# Nanobody variants against the CUB domain of mouse neuropilin-1

Target, the neuropilin-1 CUB domain: CSQNYTAPTGVIKSPGFPEKYPNSLECTYIIFAPKMSEIILEFESFDLEQDSNPPGGMFCRYDRLEIWDGFPEVGPHIGRYCGQKTPGRIRSSSGVLSMVFYTDSAIAKEGFSANYSVL

Starting nanobody, numbered sequentially along the chain: QVQLVESGGGLVQPGGSLRLSCAASGFSFSDGIPIWVRQAPGKGPEWIAYILEERPFFRDDSTKGRFTISRDNAKNTLYLQMTSLKPEDTALYYCARLYIARRLQRYRGPGTQVTVSS

Co-folded model of the target and the binder:
Amino acid sequence: CSQNYTAPTGVIKSPGFPEKYPNSLECTYIIFAPKMSEIILEFESFDLEQDSNPPGGMFCRYDRLEIWDGFPEVGPHIGRYCGQKTPGRIRSSSGVLSMVFYTDSAIAKEGFSANYSVL
Amino acid sequence: QVQLVESGGGLVQPGGSLRLSCAASGFSFSDGIPIWVRQAPGKGPEWIAYILEERPFFRDDSTKGRFTISRDNAKNTLYLQMTSLKPEDTALYYCARLYIARRLQRYRGPGTQVTVSS
């Protein structure tokens, strides 16, 4: 379920979107924008299992989408997202933007659909 | 067993040059995206350069023009040529390989230390 993206625009969807996503996923999506171009990522749809009342304030412990300005865990962490609130517009200026979609819950939702553009 | 081994680090004065090497075994650098990453003390890791479809790409202007990435497929070795080194370049430098959008930290070497100081 992992994929690299080199086209100037594209659509990235969770497995099976808009049907419920499978559990036990670790899907990696990497957008490459050569020559220091900016990458803009916007979500048309976002519905992941909510992490209600997490101890210690660590939200989205289970089903989650993690986003980096760079490669996964290499570069600034932009955010960690779950629930039904669509992430705001995401911008990367490093020329690489990555996402990792984790699922390990038996409760699944519709997942996500996002568009990206390299400016 | 997949293995990456970096070499060529050391202590160098500002303005100096170093050539780092990363020898790979158990896989071919032609199968994937070879990447150089560095991690300065007290900072998170940052990628420096990668090769995609035989073309080099660099993260930002701070290293562009001073660093060159290349590979020798016959020797299965990745190189980072560094020139005009600055104290800010002091870091652990390691190579990594990205294969089919896998997490970079699973396929990296232990790194080679570069220290730039007068």

Nothing was measured at the bench: all structures and binding effects were computed predictions.

## 1. A101G

The binder's A101, in CDR3, lay against target S2, Q3 and I30. The predicted binding call for A101G was essentially no change, so the start remained the running best.

Glycine only grazed target S2, but binder I100 picked up target S2 and I30, and binder D60 met target M36. These contacts may have offset the lost methyl group.

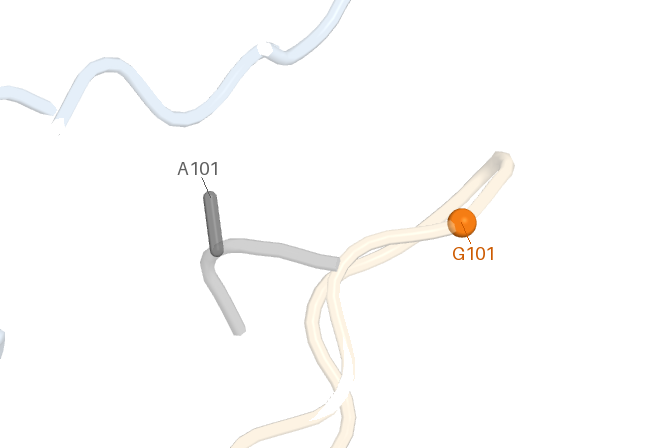
A101G with the old binder overlaid on the new pose, old residue gray and new orange; target residues, otherwise blue, are too distant to appear. Throughout, dashed lines are the polar contacts of just the one model drawn; the discussion ignores those that don't recur across predictions.

## 2. L98V/A101G

This mutant paired the same glycine with a swap at CDR3's L98, which touched target I30 and F71. The pair was predicted to benefit binding and became the running best.

V98 only brushed those residues, while binder I33 gained target F71 and binder R59 reached target M36 and S94. Since A101G alone had been neutral, the shorter valine probably mattered, alone or with glycine, perhaps by letting neighboring surfaces settle closer.

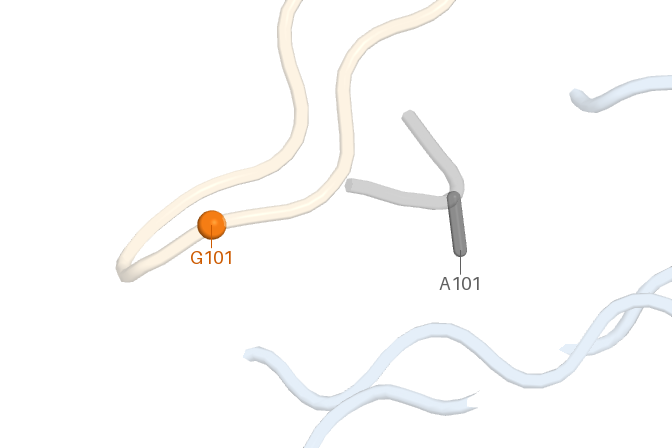
A101G with the old binder overlaid on the new pose and no target residue near enough to draw.

## 3. G101Y/R103Y

In CDR3, G101 and R103 now made only glancing contact with target S2 and E26, respectively. With tyrosine at both, the modelled complex seemed more loosely bound, and the mutant was dropped.

Y101 still only grazed target S2, and Y103 found no steady partner. Binder I33, R59 and D60 lost target F71, S94 and M36, respectively. The swaps apparently added unproductive bulk while removing a positive charge near an acidic residue.

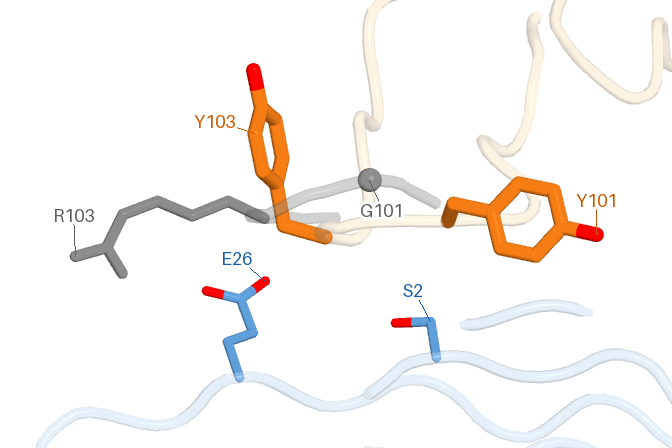
G101Y/R103Y with target S2 and E26.

## 4. L52P/L104Y

CDR2's L52 rested on target F32. CDR3's L104 touched target T28 and P72 and made a backbone hydrogen bond to E26. The computed binding call for the pair was a large loss.

The pose shifted, bringing binder W47 against target G70 and V74. P52 lost its hold on the target, and Y104 touched target T28, I30 and P72 without the backbone bond. Proline may have distorted CDR2, or tyrosine may have displaced CDR3.

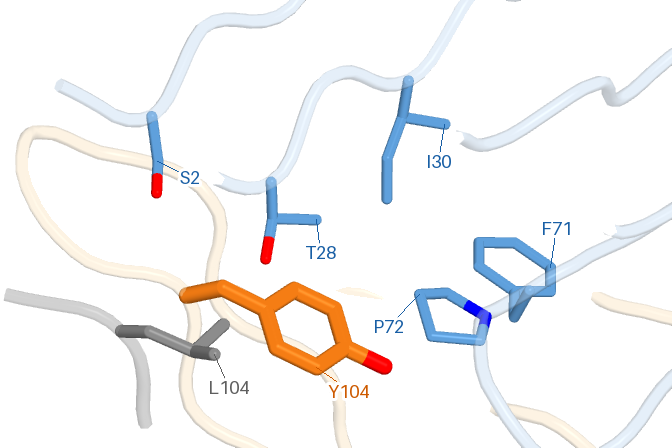
L104Y with target S2, T28, I30, F71 and P72, the old binder overlaid on the new pose.

## 5. F29L/P56I

Neither F29 in CDR1 nor P56 in CDR2 had steady contact with the target. Relative to the running best, swapping both was predicted to be detrimental to binding.

The new residues found no partners either, while binder D60 lost target M36 and binder I100 lost target Q3. Direct contacts at the swapped positions did not explain the result; altered loop shape was one possibility.

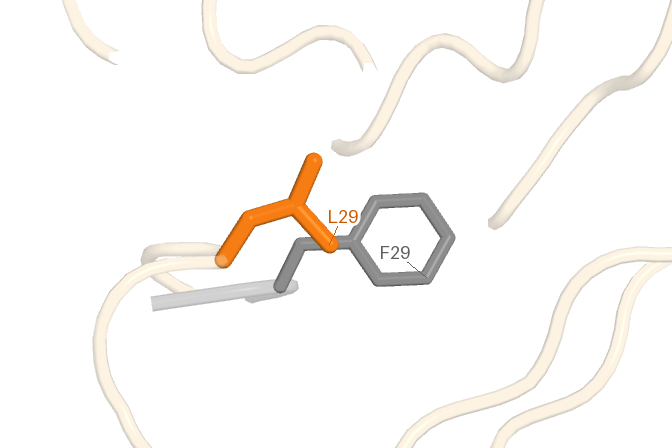
F29L, with no target residue near enough to draw.

## 6. R106V

CDR3's R106 lay against target E73 and formed a salt bridge with it. With R106V, the modelled complex seemed more tightly bound, and this became the running best.

Valine still touched target E73, while binder V98 gained target F71 and P72, and framework P45 gained target P76. Binder I100 lost target S2 and Q3. Exposed salt bridges often contribute little because water competes for both charges, so closer nonpolar packing plausibly outweighed this one.

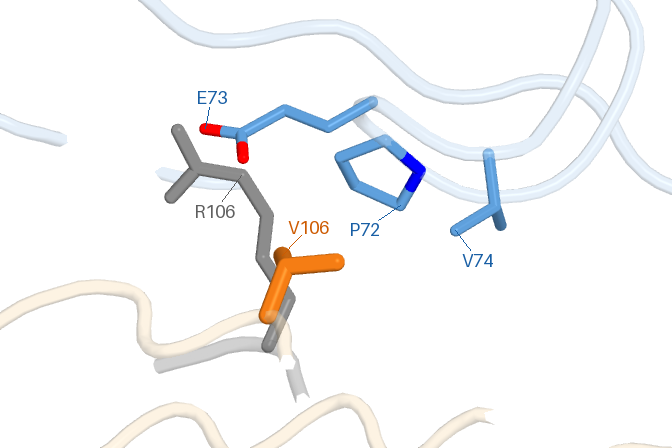
R106V with target P72, E73 and V74.

## 7. R59K/L104F

CDR2's R59 touched target M36 and S94, while binder L104 met target P72 and kept its backbone bond to E26. The predicted call for R59K/L104F was a large loss of binding.

Lysine retained only target S94. Phenylalanine touched target T28 and P72 but, like tyrosine earlier, lacked the backbone bond. Both swaps preserved general chemical character, so shape and hydrogen bonding probably mattered here.

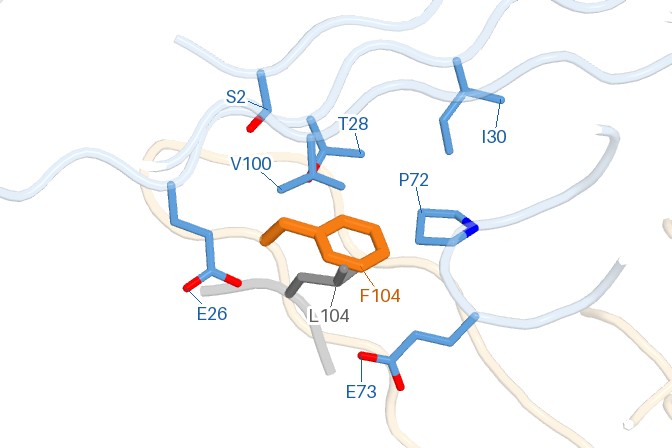
L104F with nearby target residues, including E26, T28 and P72.

## 8. I33P/R103K

CDR1's I33 sat against target F32 and F71, and binder R103 touched target E26. The double swap was predicted to be strongly detrimental to binding.

P33 only skimmed target F32, K103 only skimmed target E26, and framework P45 lost target G75 and P76. Removing isoleucine from two aromatic rings was a plausible cost, though it could not be separated from the lysine's effect.

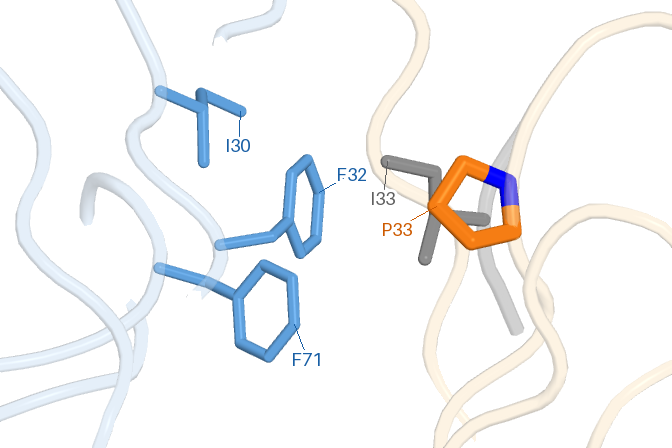
I33P with target I30, F32 and F71.

## 9. I35F

CDR1's I35 leaned on target F71. With I35F, the modelled complex seemed about as tightly bound, and the running best stood.

Phenylalanine kept target F71 and added V74. Elsewhere contacts were traded: binder V98 replaced binder I100 against target I30, for example, and framework P45 lost target P76. This hydrophobic patch apparently accommodated a ring without rewarding it.

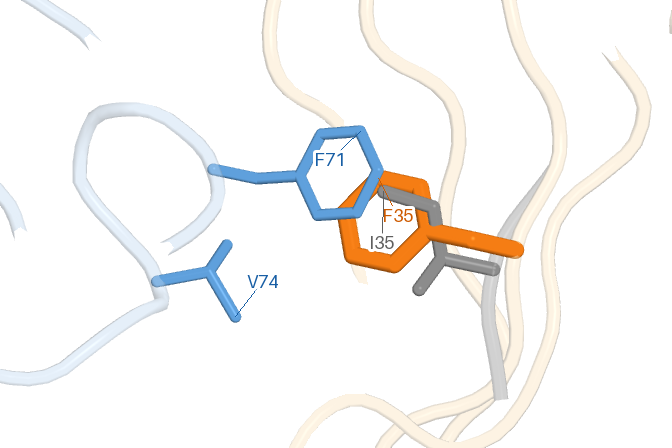
I35F with target F71 and V74.

## 10. Y50V/R103H

CDR2's Y50 spanned target F32, F71 and V96, while binder R103 touched target E26. The computed binding call for Y50V/R103H was a loss.

Histidine hydrogen-bonded to target E26, but valine reached only target F71, and binder I33 lost both its aromatic partners. Valine was probably too small to cover this nonpolar surface, although histidine may also have contributed to the loss.

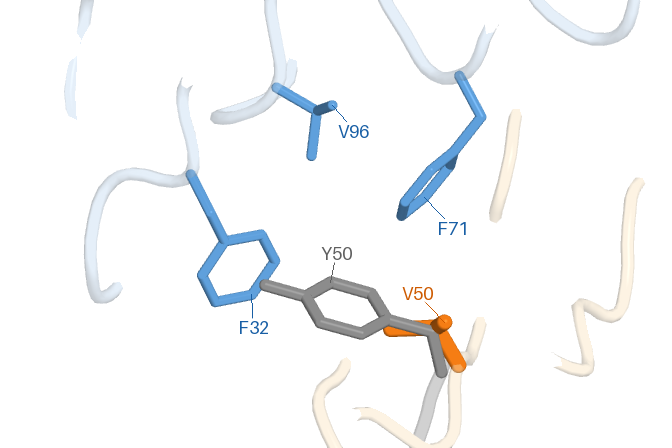
Y50V with target F32, F71 and V96.

## 11. I35L/L104F

Binder I35 touched target F71, and binder L104 engaged target P72 and E26. Relative to the running best, I35L/L104F was expected to harm binding greatly.

L35 kept target F71, while F104 again touched target T28 and P72 without the backbone bond to E26. Framework W47 lost its hydrogen bond to target S94, and framework P45 left target G75 and P76. Two poor predictions sharing L104F cast suspicion on the ring without isolating it.

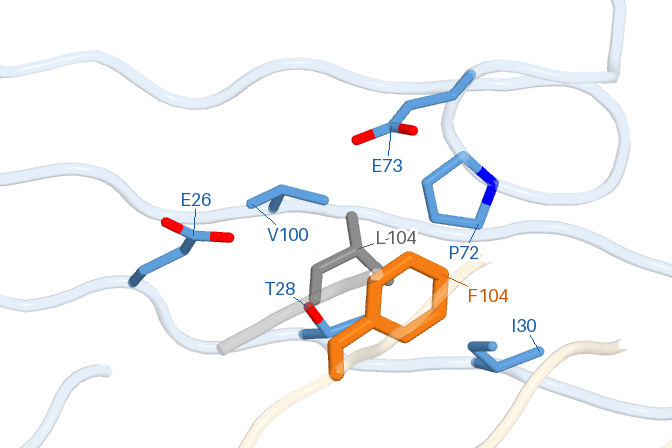
L104F with target E26, T28, I30, P72, E73 and V100.

## 12. I35E/L104R

This mutant put charges at the same binder positions, I35 beside target F71 and L104 beside target P72 and E26. With both swaps, the modelled complex seemed far more loosely bound.

Arginine formed salt bridges with target E26 and E73 and hydrogen bonds to T28 and Y102, but lacked the backbone bond. Glutamate remained against target F71. Stripping water from charged groups, especially a carboxylate beside a nonpolar ring, may have cost more than the new bonds returned.

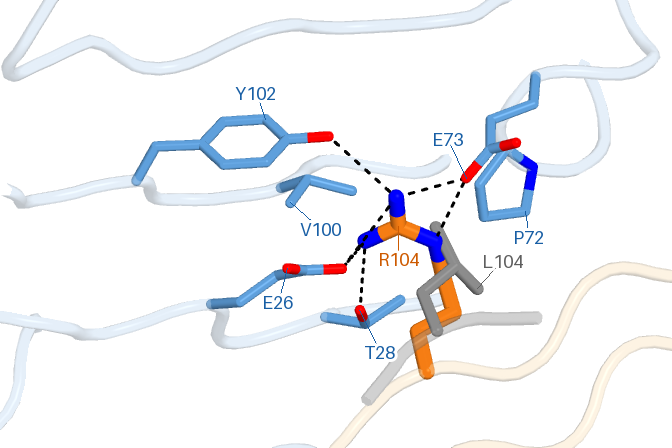
L104R with target E26, T28, P72, E73, V100 and Y102.

## 13. V98Y/L104D

Binder V98 contacted target F71 and P72, near binder L104 on target P72 and E26. The predicted binding call for V98Y/L104D was a large loss.

Tyrosine hydrogen-bonded to target T28 and touched I30 and P72, while aspartate had no steady contact. The target's acidic E26 and E73 may have repelled the aspartate, and bulk at binder position 98 may have hindered close approach.

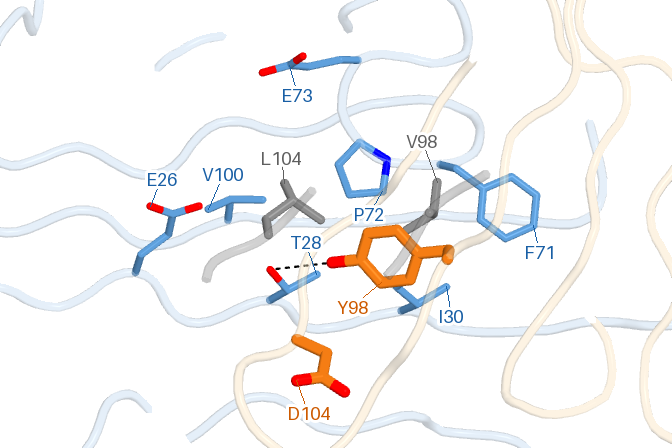
V98Y/L104D with nearby target residues, including E26, T28, F71, P72 and E73.

## 14. F58Y/I100P

CDR2's F58 had no steady target contact, while CDR3's I100 touched target T28 and I30. F58Y/I100P was predicted to benefit binding and became the running best.

Proline kept target T28, and both binder P100 and G101 made backbone hydrogen bonds to target S2. Binder L104 also settled against target E26, though some contacts elsewhere lapsed, including binder I33 with target F32. Proline may have stiffened CDR3 in a useful shape. Y58 still had no steady partner, but an indirect contribution remained possible.

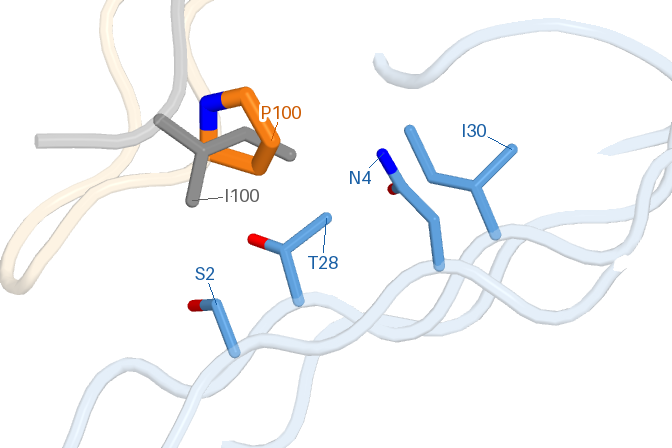
I100P with target S2, N4, T28 and I30.

## 15. L52I/F57S

In CDR2, L52 touched target F32, while F57 by now had no steady contact. With L52I/F57S, the modelled complex seemed more loosely bound.

Isoleucine kept target F32, serine found no partner, and framework P45 lost target P76. These small contact changes offered little explanation.

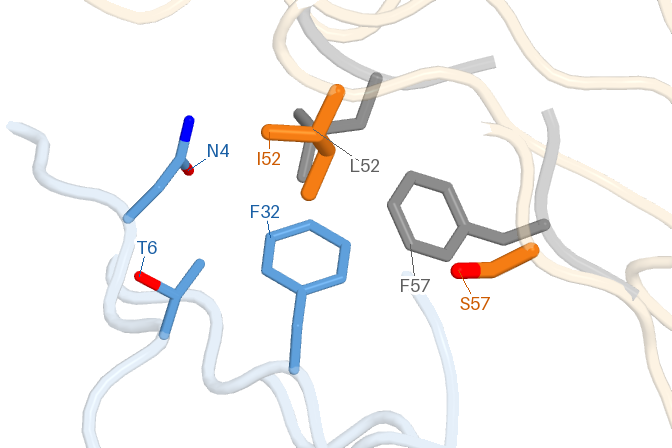
L52I/F57S with target N4, T6 and F32.

## 16. L52F/L104Y

Binder L52 rested on target F32, and binder L104 nestled among target E26, T28, P72 and V100, with its backbone bond intact. The computed binding call for L52F/L104Y was a loss.

F52 added target N4 and T6, and Y104 hydrogen-bonded to target E73. Yet the backbone bond to target E26 disappeared, as with every replacement of L104, suggesting that leucine's fit mattered more than extra contacts.

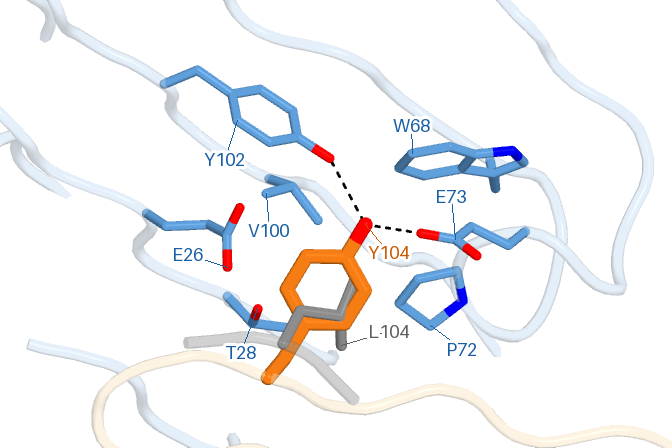
L104Y with nearby target residues, including E26, T28, P72 and E73.

## What the predictions favored

The best design was mutant 14, carrying F58Y/L98V/I100P/A101G/R106V. It was predicted to bind far better than the start, with a confidently modelled interface.

Its sequence: QVQLVESGGGLVQPGGSLRLSCAASGFSFSDGIPIWVRQAPGKGPEWIAYILEERPFYRDDSTKGRFTISRDNAKNTLYLQMTSLKPEDTALYYCARVYPGRRLQVYRGPGTQVTVSS

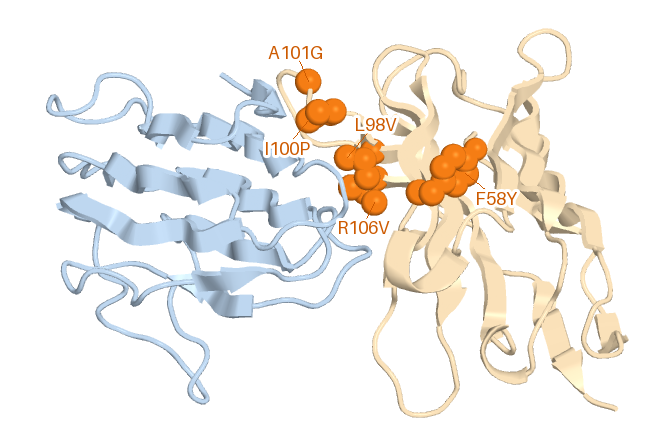
The final complex, target pale blue and binder pale orange, with side chains that differ from the start as orange spheres.

The predictions favored hydrophobic cover for target F32 and F71, supplied by binder I33, I35, Y50 and L52, with phenylalanine tolerated at 35. Framework P45 lay along target V74 to P76, while framework W47 touched target M36, F71 and V96 and hydrogen-bonded to the S94 backbone.

In CDR3 they favored compact residues: valine at 98 and 106, proline and glycine at 100 and 101 bonding to target S2, and leucine at 104 with its backbone bond to target E26.

They disfavored mutants with aromatic or charged residues at binder position 104, proline at 33 or 52, glutamate at 35, valine at 50, or replacements for R103. Each of those swaps came paired with another, so individual blame stayed uncertain; the most often repeated warning was against replacing L104.